# Designing a minibinder against acyl-coenzyme A thioesterase 13

The target is acyl-coenzyme A thioesterase 13 from Brassicaceae, possibly a single domain of it.

Target sequence: MEDSTILNTTTYLEALAQGNGLSEIEVLILQGLELIHVGKGIIRCKLLVTDRVAGDDGTWHAGAITAVMDAIGAASVYSTGDGLHSSVDLNASFYSAAKIHEKVEVEARVKGTNGRLKSSMIEIRRERDGELIATGRLWMAPLVLKAKHTASSNLSKL

Starting design: NFFDFLAFRLALYFLFYFFKDNDFDDIENARKSIEAFGDSVDVDISRDDDGRPHISIRPRGDDDDDDDFFDFYFDFLKKRR

Computed backbone of the complex, before any changes:
């Protein structure tokens, strides 16, 4: 079970890195992703800041940063093997800018639970010097609870 | 449900288009623009105690089919504060 979940998580992220995603924003923000590590409750990867995800000031756009936090954080929760979850709260703090052509390292780690909710902490640092770019916390809820009440027909098609 | 997962990511796409220049000095105008978009998520942009930008995104809990889950989650948020 753990091995197949990690393989599924890796396969999903590798598809996004190659531009083969289901969502236009996921492809935009994650194309070129380099996986460093995919484990139970942890994802470590690198991204190159391109002009496609930069604002007019030449820095990595805050919207793209938060989308990366959601995507990689959600993958880390999925990699725990505890089933599909949906995002219910994302909090992001920004410390430094990353410029076009810089690489950043993204680490998402499941750090805790509260009842059925899982928390992933995301830390983004510039590769060159380790400077903190941004941090995030993503809370996720299991879709099994939601599917019980609202959308079981959609889940049955997965 | 599966569509709530996609709606969260669409709100992030909206943020990308409206904050092209990373201008956090106009946080209040940015918040009004996001709220006028009118989708299934709430986005709050503020500054922390050190003056650094902070973004909080959460789903709106106004669907009767989701009431039990969102009541539990909102009680969790209240205890966190």
């Amino acid at each position: 079970m753990e091995d197949s979940t990690i393989l599924n998580t890796t396969t999903y992220l590798e598809a996004l890195a190659q531009g083969n995603g289901l969502s236009e924003i996921e492809v935009l923000i994650l194309q070129g992703l380099e996986l460093i590590h995919v484990g139970k409750g942890i994802i470590r990867c690198k991204l190159l800041v391109t002009d496609r995800v930069a604002g007019d000031d030449g820095t990595w756009h805050a919207g793209a940063i938060t989308a990366v936090m959601d995507a990689i954080g959600a993958a880390s929760v999925y990699s725990t093997g505890d089933g599909l979850h949906s995002s219910v709260d994302l909090n992001a703090s920004f410390y430094s800018a990353a410029k076009i052509h810089e690489k950043v390292e993204v680490e998402a780690r499941v750090k805790g639970t509260n009842g059925r909710l899982k928390s992933s902490m995301i830390e983004i640092r510039r590769e060159r010097d380790g400077e903190l770019i941004a941090t995030g916390r993503l809370w996720m809820a299991p879709l099994v609870l939601k599917a019980k009440h609202t959308a079981s027909s959609n889940l049955s098609k997965l | 449900n599966f569509f709530d997962f996609l709606a969260f990511r669409l709100a992030l796409y909206f943020l990308f288009y409206f904050f092209k220049d990373n201008d956090f000095d106009d946080i209040e105008n940015a918040r009004k623009s996001i709220e006028a978009f009118g989708d299934s998520v709430d986005v709050d942009i503020s500054r922390d105690d050190d003056g650094r930008p902070h973004i909080s995104i959460r789903p709106r809990g106004d669907d009767d089919d989701d009431d039990d889950f969102f009541d539990f989650y909102f009680d969790f948020l209240k205890k966190r504060r």

The starting minibinder has 81 residues, mixing helices and strands, and the prediction cannot settle how it sits on the target. All structures and binding effects here are computed, not measured, and may be mistaken.

Each variant is compared with the parent sequence, the best design so far. Edits are carried forward only when their variant becomes the new parent.

## 1. R58A and Y73I

The edits shorten Arg58 in the binder's second strand and replace the ring of Tyr73 in its third helix. Neither has known contacts. Predicted binding is essentially unchanged, and the binder's position remains uncertain.

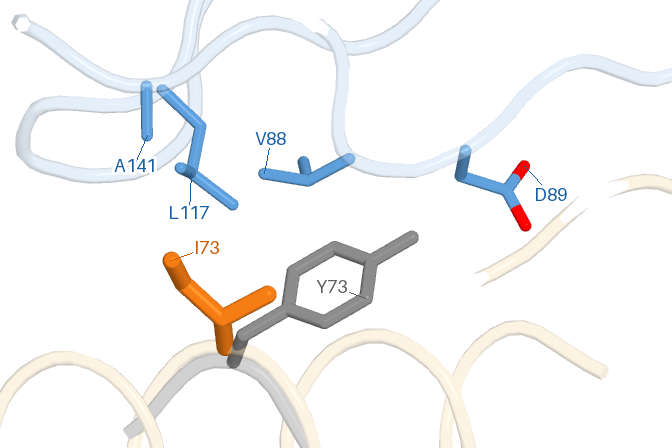
Y73I near target Val88, Asp89 and Leu117, with the old side chain gray, the new one orange and target residues blue. The close-ups each come from a single predicted structure, whose polar contacts are dashed; the description keeps to bonds found in a majority of the models.

## 2. F3S and L15S

Serine replaces Phe3 and Leu15, hydrophobic residues of the binder's first helix with no established partners. The variant is predicted to weaken binding. With no reliable placement, contacts cannot say why.

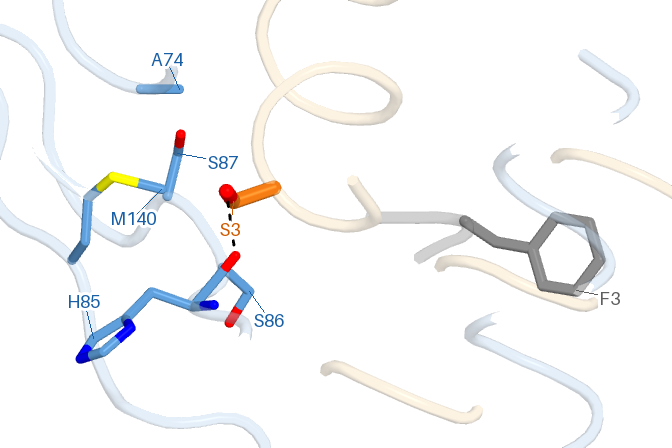
F3S near target His85, Ser86 and Met140, with the old binder laid onto the new pose.

## 3. F2Y, R58P and P59A

Binder Phe2 gains a hydroxyl, and the second strand's proline moves back one place; none of these positions has a defined partner. These edits are predicted to destabilize the complex. The pose stays unresolved, leaving the cause unclear.

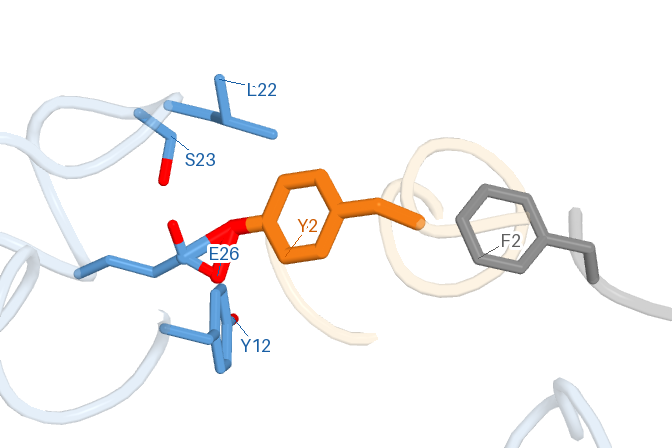
F2Y near target Tyr12, Leu22 and Glu26, with the old binder laid onto the new pose.

## 4. I57S and F76Y

Binder Ile57, in the second strand, and Phe76, in the third helix, both become more polar. Their contacts are unknown. Weaker binding is predicted, again without a dependable pose. Serine may support the fold less well than isoleucine.

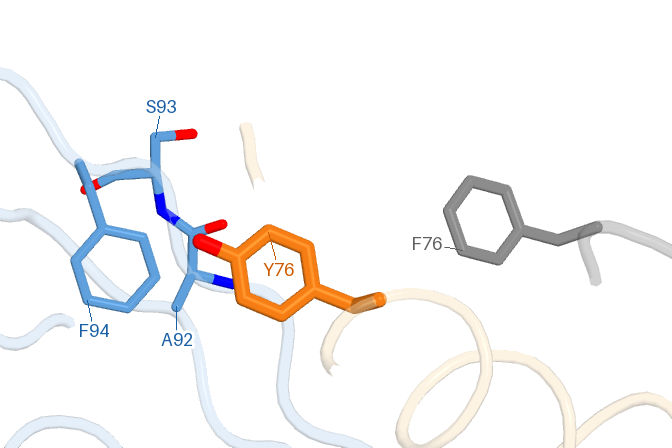
F76Y near target Ala92, Ser93 and Phe94, with the old binder laid onto the new pose.

## 5. Y13Q, K20F and I57A

The binder's first helix loses a ring at Tyr13 and gains one at Lys20, while Ile57 shrinks. None has a settled partner. The combination is predicted to weaken binding. No clear interface emerges, though this variant, like the previous one, gives up Ile57.

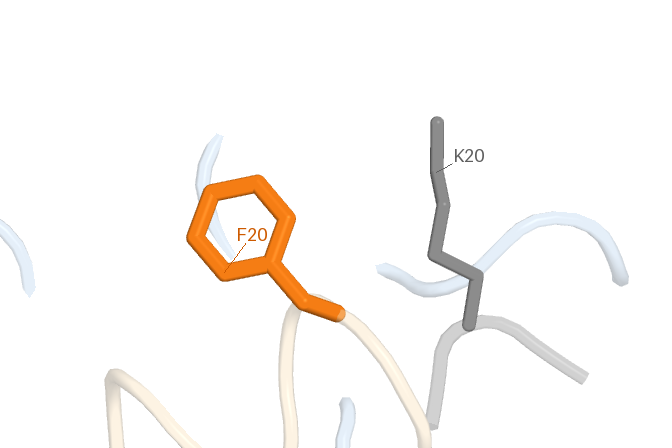
K20F, with the old binder laid onto the new pose and no target residue close enough to draw.

## 6. L15Q and F69W

Binder Leu15 turns polar and Phe69, in the third helix, grows; neither has identifiable contacts. The complex is predicted to be destabilized. The binder still cannot be placed, so the reason is unknown.

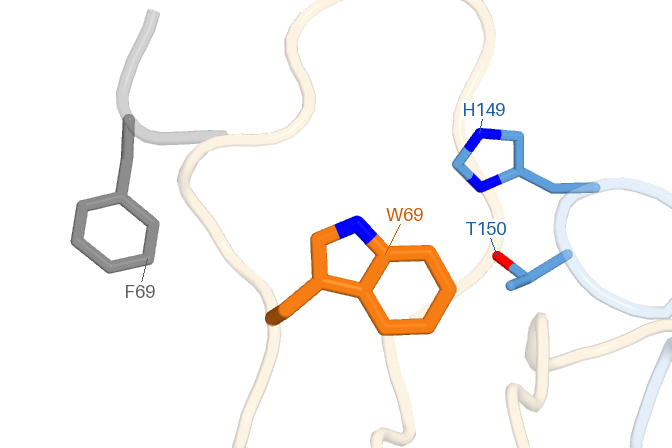
F69W near target His149 and Thr150, with the old binder laid onto the new pose.

## 7. F8W, I55V and P59L

Phe8 in the binder's first helix is enlarged, while in the second strand Ile55 is trimmed and Pro59 replaced. None has known contacts. This variant is predicted to strengthen binding greatly and becomes the parent sequence.

A defined pose appears. Binder Trp8 hydrogen-bonds to target Asp70 and lies against it and the target strand from Ser87 to Leu90. Binder Val55 and Leu59 form backbone hydrogen bonds with target Ala92 and Val88, respectively, and Val55 also touches target Phe94.

Tryptophan offers an NH donor that phenylalanine lacks, and removing proline frees a backbone NH for strand pairing. Both plausibly help, but the edits are not tested separately.

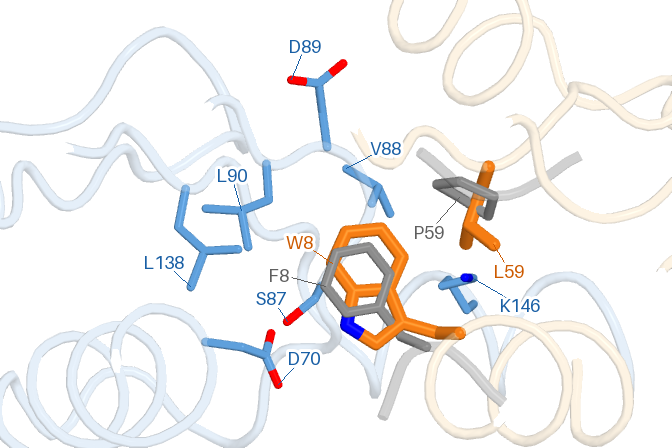
F8W and P59L with target Asp70 and Ser87 through Leu90.

## 8. Y13F, D67R and L77F

Binder Tyr13 rests on target Ile25, binder Leu77 grazes target Asp89, and Asp67 sits in a binder loop without lasting contact. Editing them is predicted to weaken binding sharply. Binder Phe77 reaches target Asp89 and Trp139, but the first helix loosens against target Ile25, Ala62 and Gly63, which may outweigh that gain.

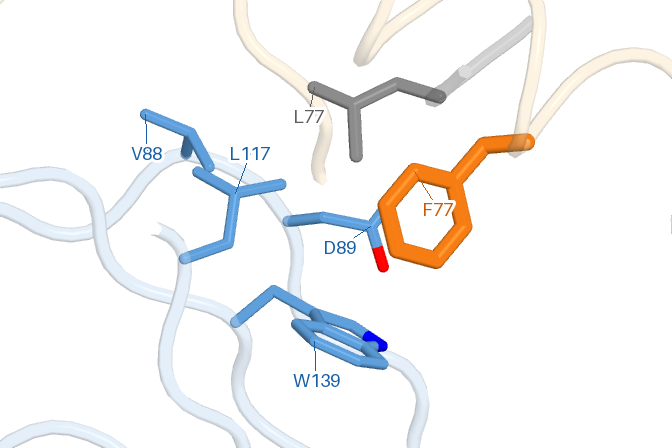
L77F with target Asp89, Leu117 and Trp139.

## 9. F24W, P53S and R80K

Binder Phe24, in a loop, contacts target Ala62 and Phe94. Binder Pro53 touches and pairs backbones with that phenylalanine, and binder Arg80 forms a salt bridge with target Asp89. A large destabilization of the complex is predicted.

Trp24 keeps its partners. Ser53 retains only the backbone bond, and Lys80 loses the bridge. The first helix also gives up contacts, so several causes are possible.

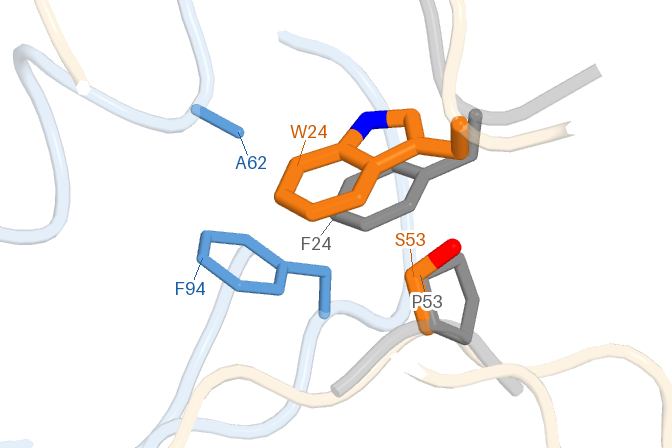
P53S and F24W with target Ala62 and Phe94.

## 10. S56I and D67K

Binder Ser56 lies against target Asn91, while binder Asp67 has no regular partner. The pair is predicted to weaken binding severely. Ile56 still meets target Asn91 and Lys67 finds nothing, but the first helix's contacts shift. As in variant 8, position 67 turns positive, which might disturb the binder indirectly.

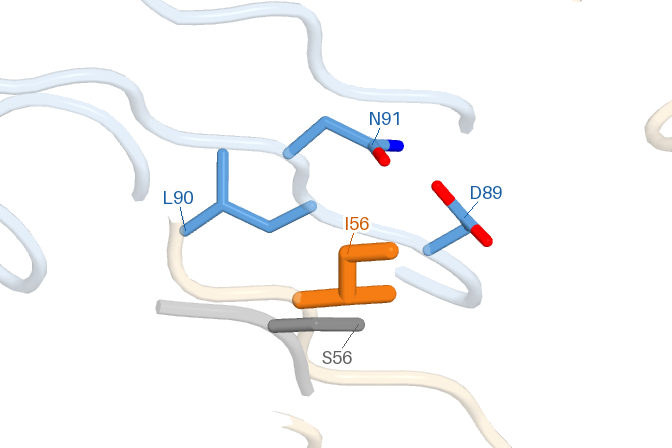
S56I with target Asp89, Leu90 and Asn91.

## 11. F16Y, S46T and R58L

Binder Phe16 nestles among target Ile25, Leu28, Ile29, His61 and Ala64. Binder Arg58 forms a salt bridge with target Asp89, and Ser46, in the binder's first strand, has no stable contact. Predicted binding hardly changes, so the parent sequence stays.

Tyr16 keeps the packing and hydrogen-bonds to the backbone of target Arg52, while Leu58 merely touches target Asp89. Either the lost bridge matters little or the changes offset each other.

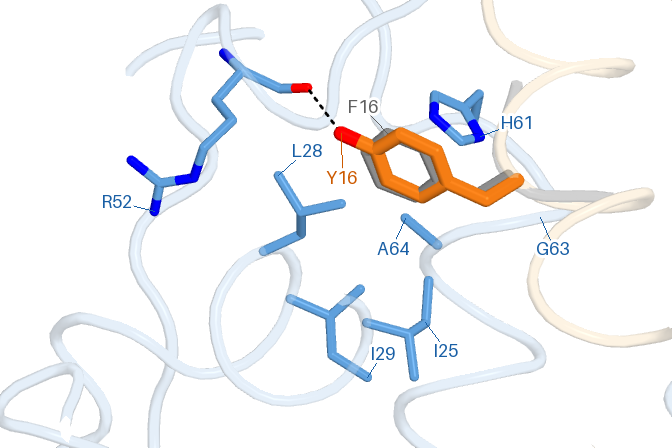
F16Y with target Ile25, Leu28, Ile29, Arg52 and His61.

## 12. W8N and K20Y

Binder Trp8 spans target Asp70 and the neighboring strand. Binder Lys20 touches target His61 and hydrogen-bonds to the backbone of target Asp51, Arg52 and Ala54. Replacing both is predicted to destabilize the complex greatly, and the defined pose disappears. Asparagine probably cannot fill tryptophan's space, though losing the lysine's bonds may also matter.

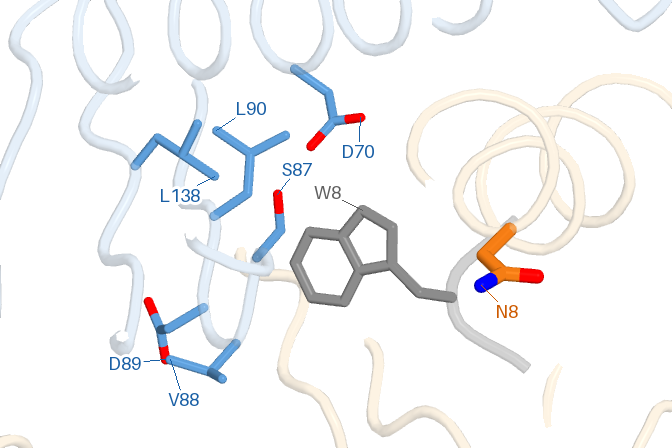
W8N near target Asp70, Val88 and Leu90, with the variant laid onto the earlier design's pose.

## 13. R9Q, F19T and R80L

Binder Arg9 and Arg80 form salt bridges with target Glu26 and Asp89, respectively, and binder Phe19 covers target His61, Ala62 and Gly63. Much weaker binding is predicted. Both bridges go, and Leu80 leans on target Trp139. Thr19 hydrogen-bonds to target His61, apparently not enough to replace the charges and the ring.

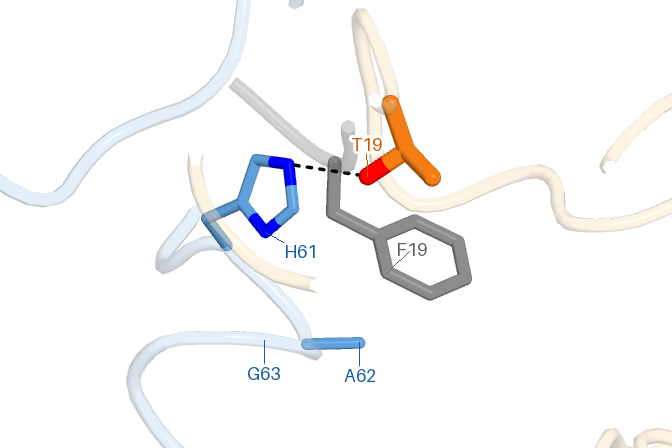
F19T with target His61, Ala62 and Gly63.

## 14. D4G, L15K and F16Y

Binder Asp4 brushes target Lys146, binder Leu15 brushes target Gly63 and Thr66, and binder Phe16 fills the patch around target Ile25. The edits are predicted to weaken binding drastically, leaving no reliable pose. Because variant 11 tolerates F16Y, suspicion falls on the others: glycine can loosen a helix, and lysine puts charge in a hydrophobic position.

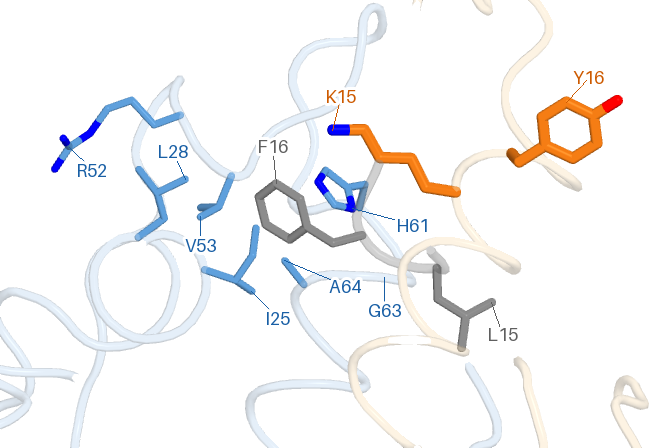
F16Y and L15K near target Ile25, His61 and Gly63, with the variant laid onto the earlier design's pose.

## 15. F19L and R80F

These edits remove binder Phe19's ring from target His61 through Gly63 and binder Arg80's charge from target Asp89. The complex is predicted to be strongly destabilized. Leu19 holds only target His61, and Phe80 finds no lasting partner. The result echoes variant 13, without separating the two positions.

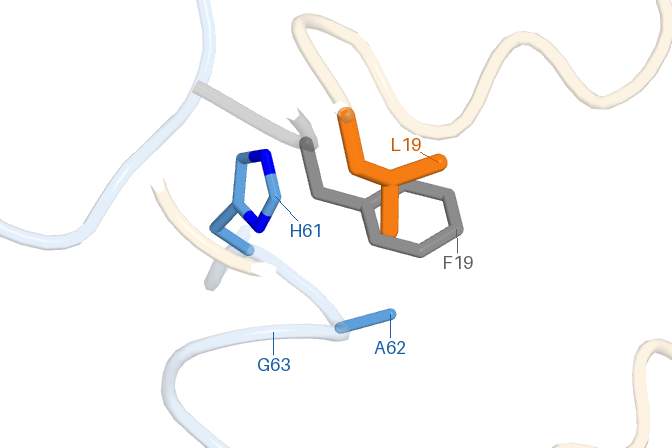
F19L with target His61, Ala62 and Gly63.

## 16. P53G and Y73I

Binder Pro53 pairs with and touches target Phe94; binder Tyr73 sits against target Val88 and Leu117. The variant is predicted to strengthen binding and becomes the parent sequence.

Gly53 keeps the backbone bond, and Ile73 keeps both hydrophobic partners. Binder His54 now hydrogen-bonds to target Ser93, and binder Trp8 reaches target Leu138. Glycine may let the strand settle, or isoleucine may fit better. Y73I brings no gain in variant 1, but that design lacks a defined pose, so neither edit earns sole credit.

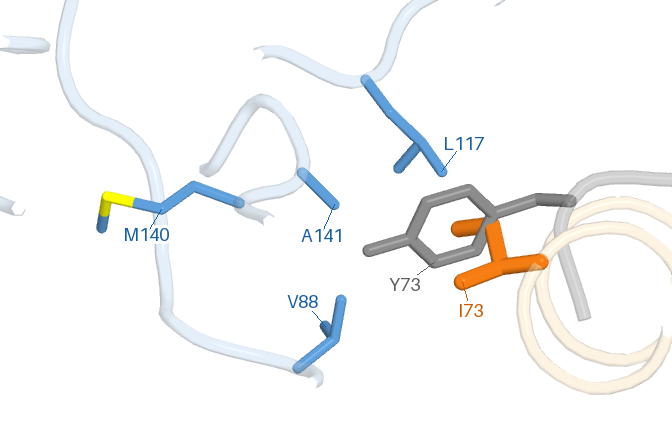
Y73I with target Val88, Leu117, Met140 and Ala141.

## 17. F3D, R9L and R60G

Binder Arg9 bonds to target Ser23 and Glu26, whereas binder Phe3 and Arg60 have no persistent contacts. The prediction is a steep weakening of binding, and the pose becomes uncertain. Leucine can make neither of arginine's polar bonds, a plausible cause, although the other edits could disturb the fold.

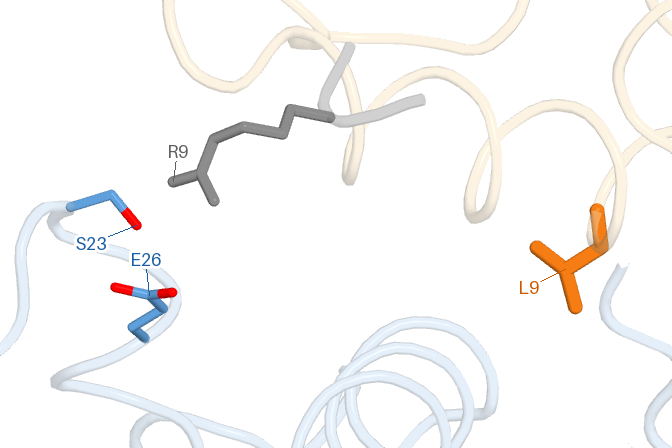
R9L near target Ser23 and Glu26, with the variant laid onto the earlier design's pose.

## 18. Y13M, G53N and F76S

Binder Tyr13 hydrogen-bonds to target Ser23 and touches Ile25. Binder Gly53 pairs with target Phe94, and binder Phe76 contacts target Asn114, Leu117 and Trp139. Together the edits are predicted to destabilize the complex substantially.

Met13 keeps the packing but not the hydrogen bond, Asn53 keeps its pairing, and Ser76 only skims target Asn114. Binder Trp8 also leaves target Leu138. No single cause is isolated.

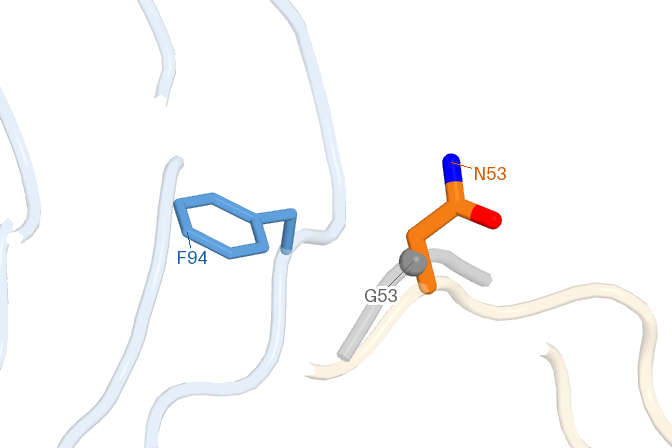
G53N with target Phe94.

## 19. R58V and F76E

The edits remove binder Arg58's bridge to target Asp89 and binder Phe76's ring from target Asn114, Leu117 and Trp139. Predicted binding stays about level, and the parent sequence is retained.

Val58 makes only glancing contact and Glu76 nothing lasting, while binder Ser56 gains a hydrogen bond to target Asn91. Both old side chains seem dispensable, which points toward positions 13 or 53 in variant 18.

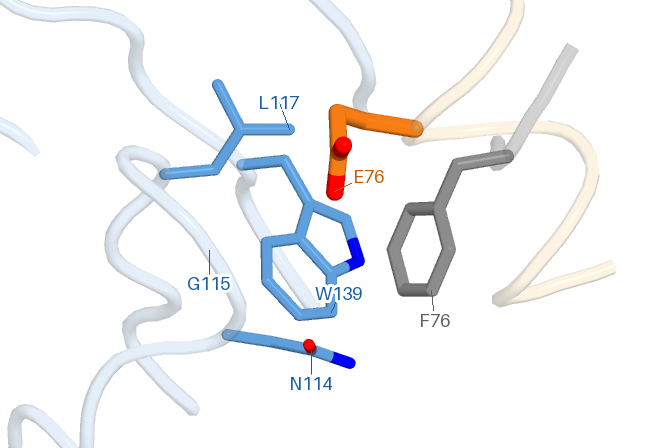
F76E with target Asn114, Leu117 and Trp139.

## What the target wants

The best design is variant 16, carrying F8W, P53G, I55V, P59L and Y73I. It has a well-defined modelled interface and is predicted to bind far more strongly than the start.

Final design: NFFDFLAWRLALYFLFYFFKDNDFDDIENARKSIEAFGDSVDVDISRDDDGRGHVSIRLRGDDDDDDDFFDFIFDFLKKRR

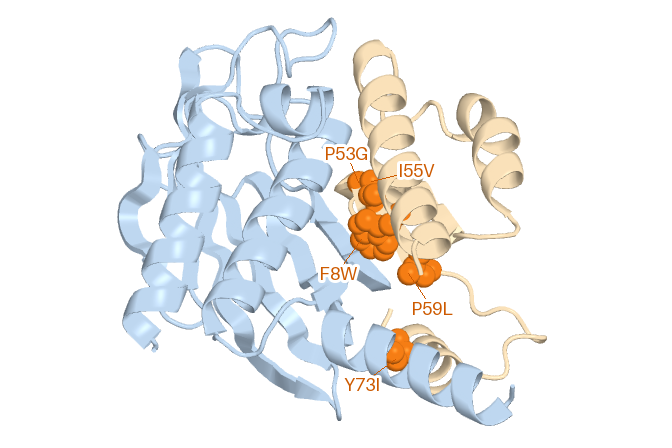
The final complex, with the target pale blue, the binder pale orange and side chains that differ from the start as orange spheres.

The predictions favor a binder strand paired with the target's Val88 to Phe94 edge through binder positions 53, 55, 57 and 59. The best combination has glycine, valine, isoleucine and leucine there, and no proline.

Along the binder's first helix, they favor tryptophan at 8 for target Asp70 and the adjacent strand, arginine at 9 for target Glu26, and aromatic rings at 13, 16 and 19 for the surfaces around target Ile25 and His61. In the third helix, a hydrophobic residue at 73 covers target Val88 and Leu117. Binder positions 58 and 76 appear more forgiving.

The predictions argue against shrinking binder Trp8 or Phe19, replacing Arg9, Tyr13 or Arg80, making Leu15 polar, or putting positive charge at 67. Each warning comes from combined edits, so it applies more firmly to those combinations than to any one residue.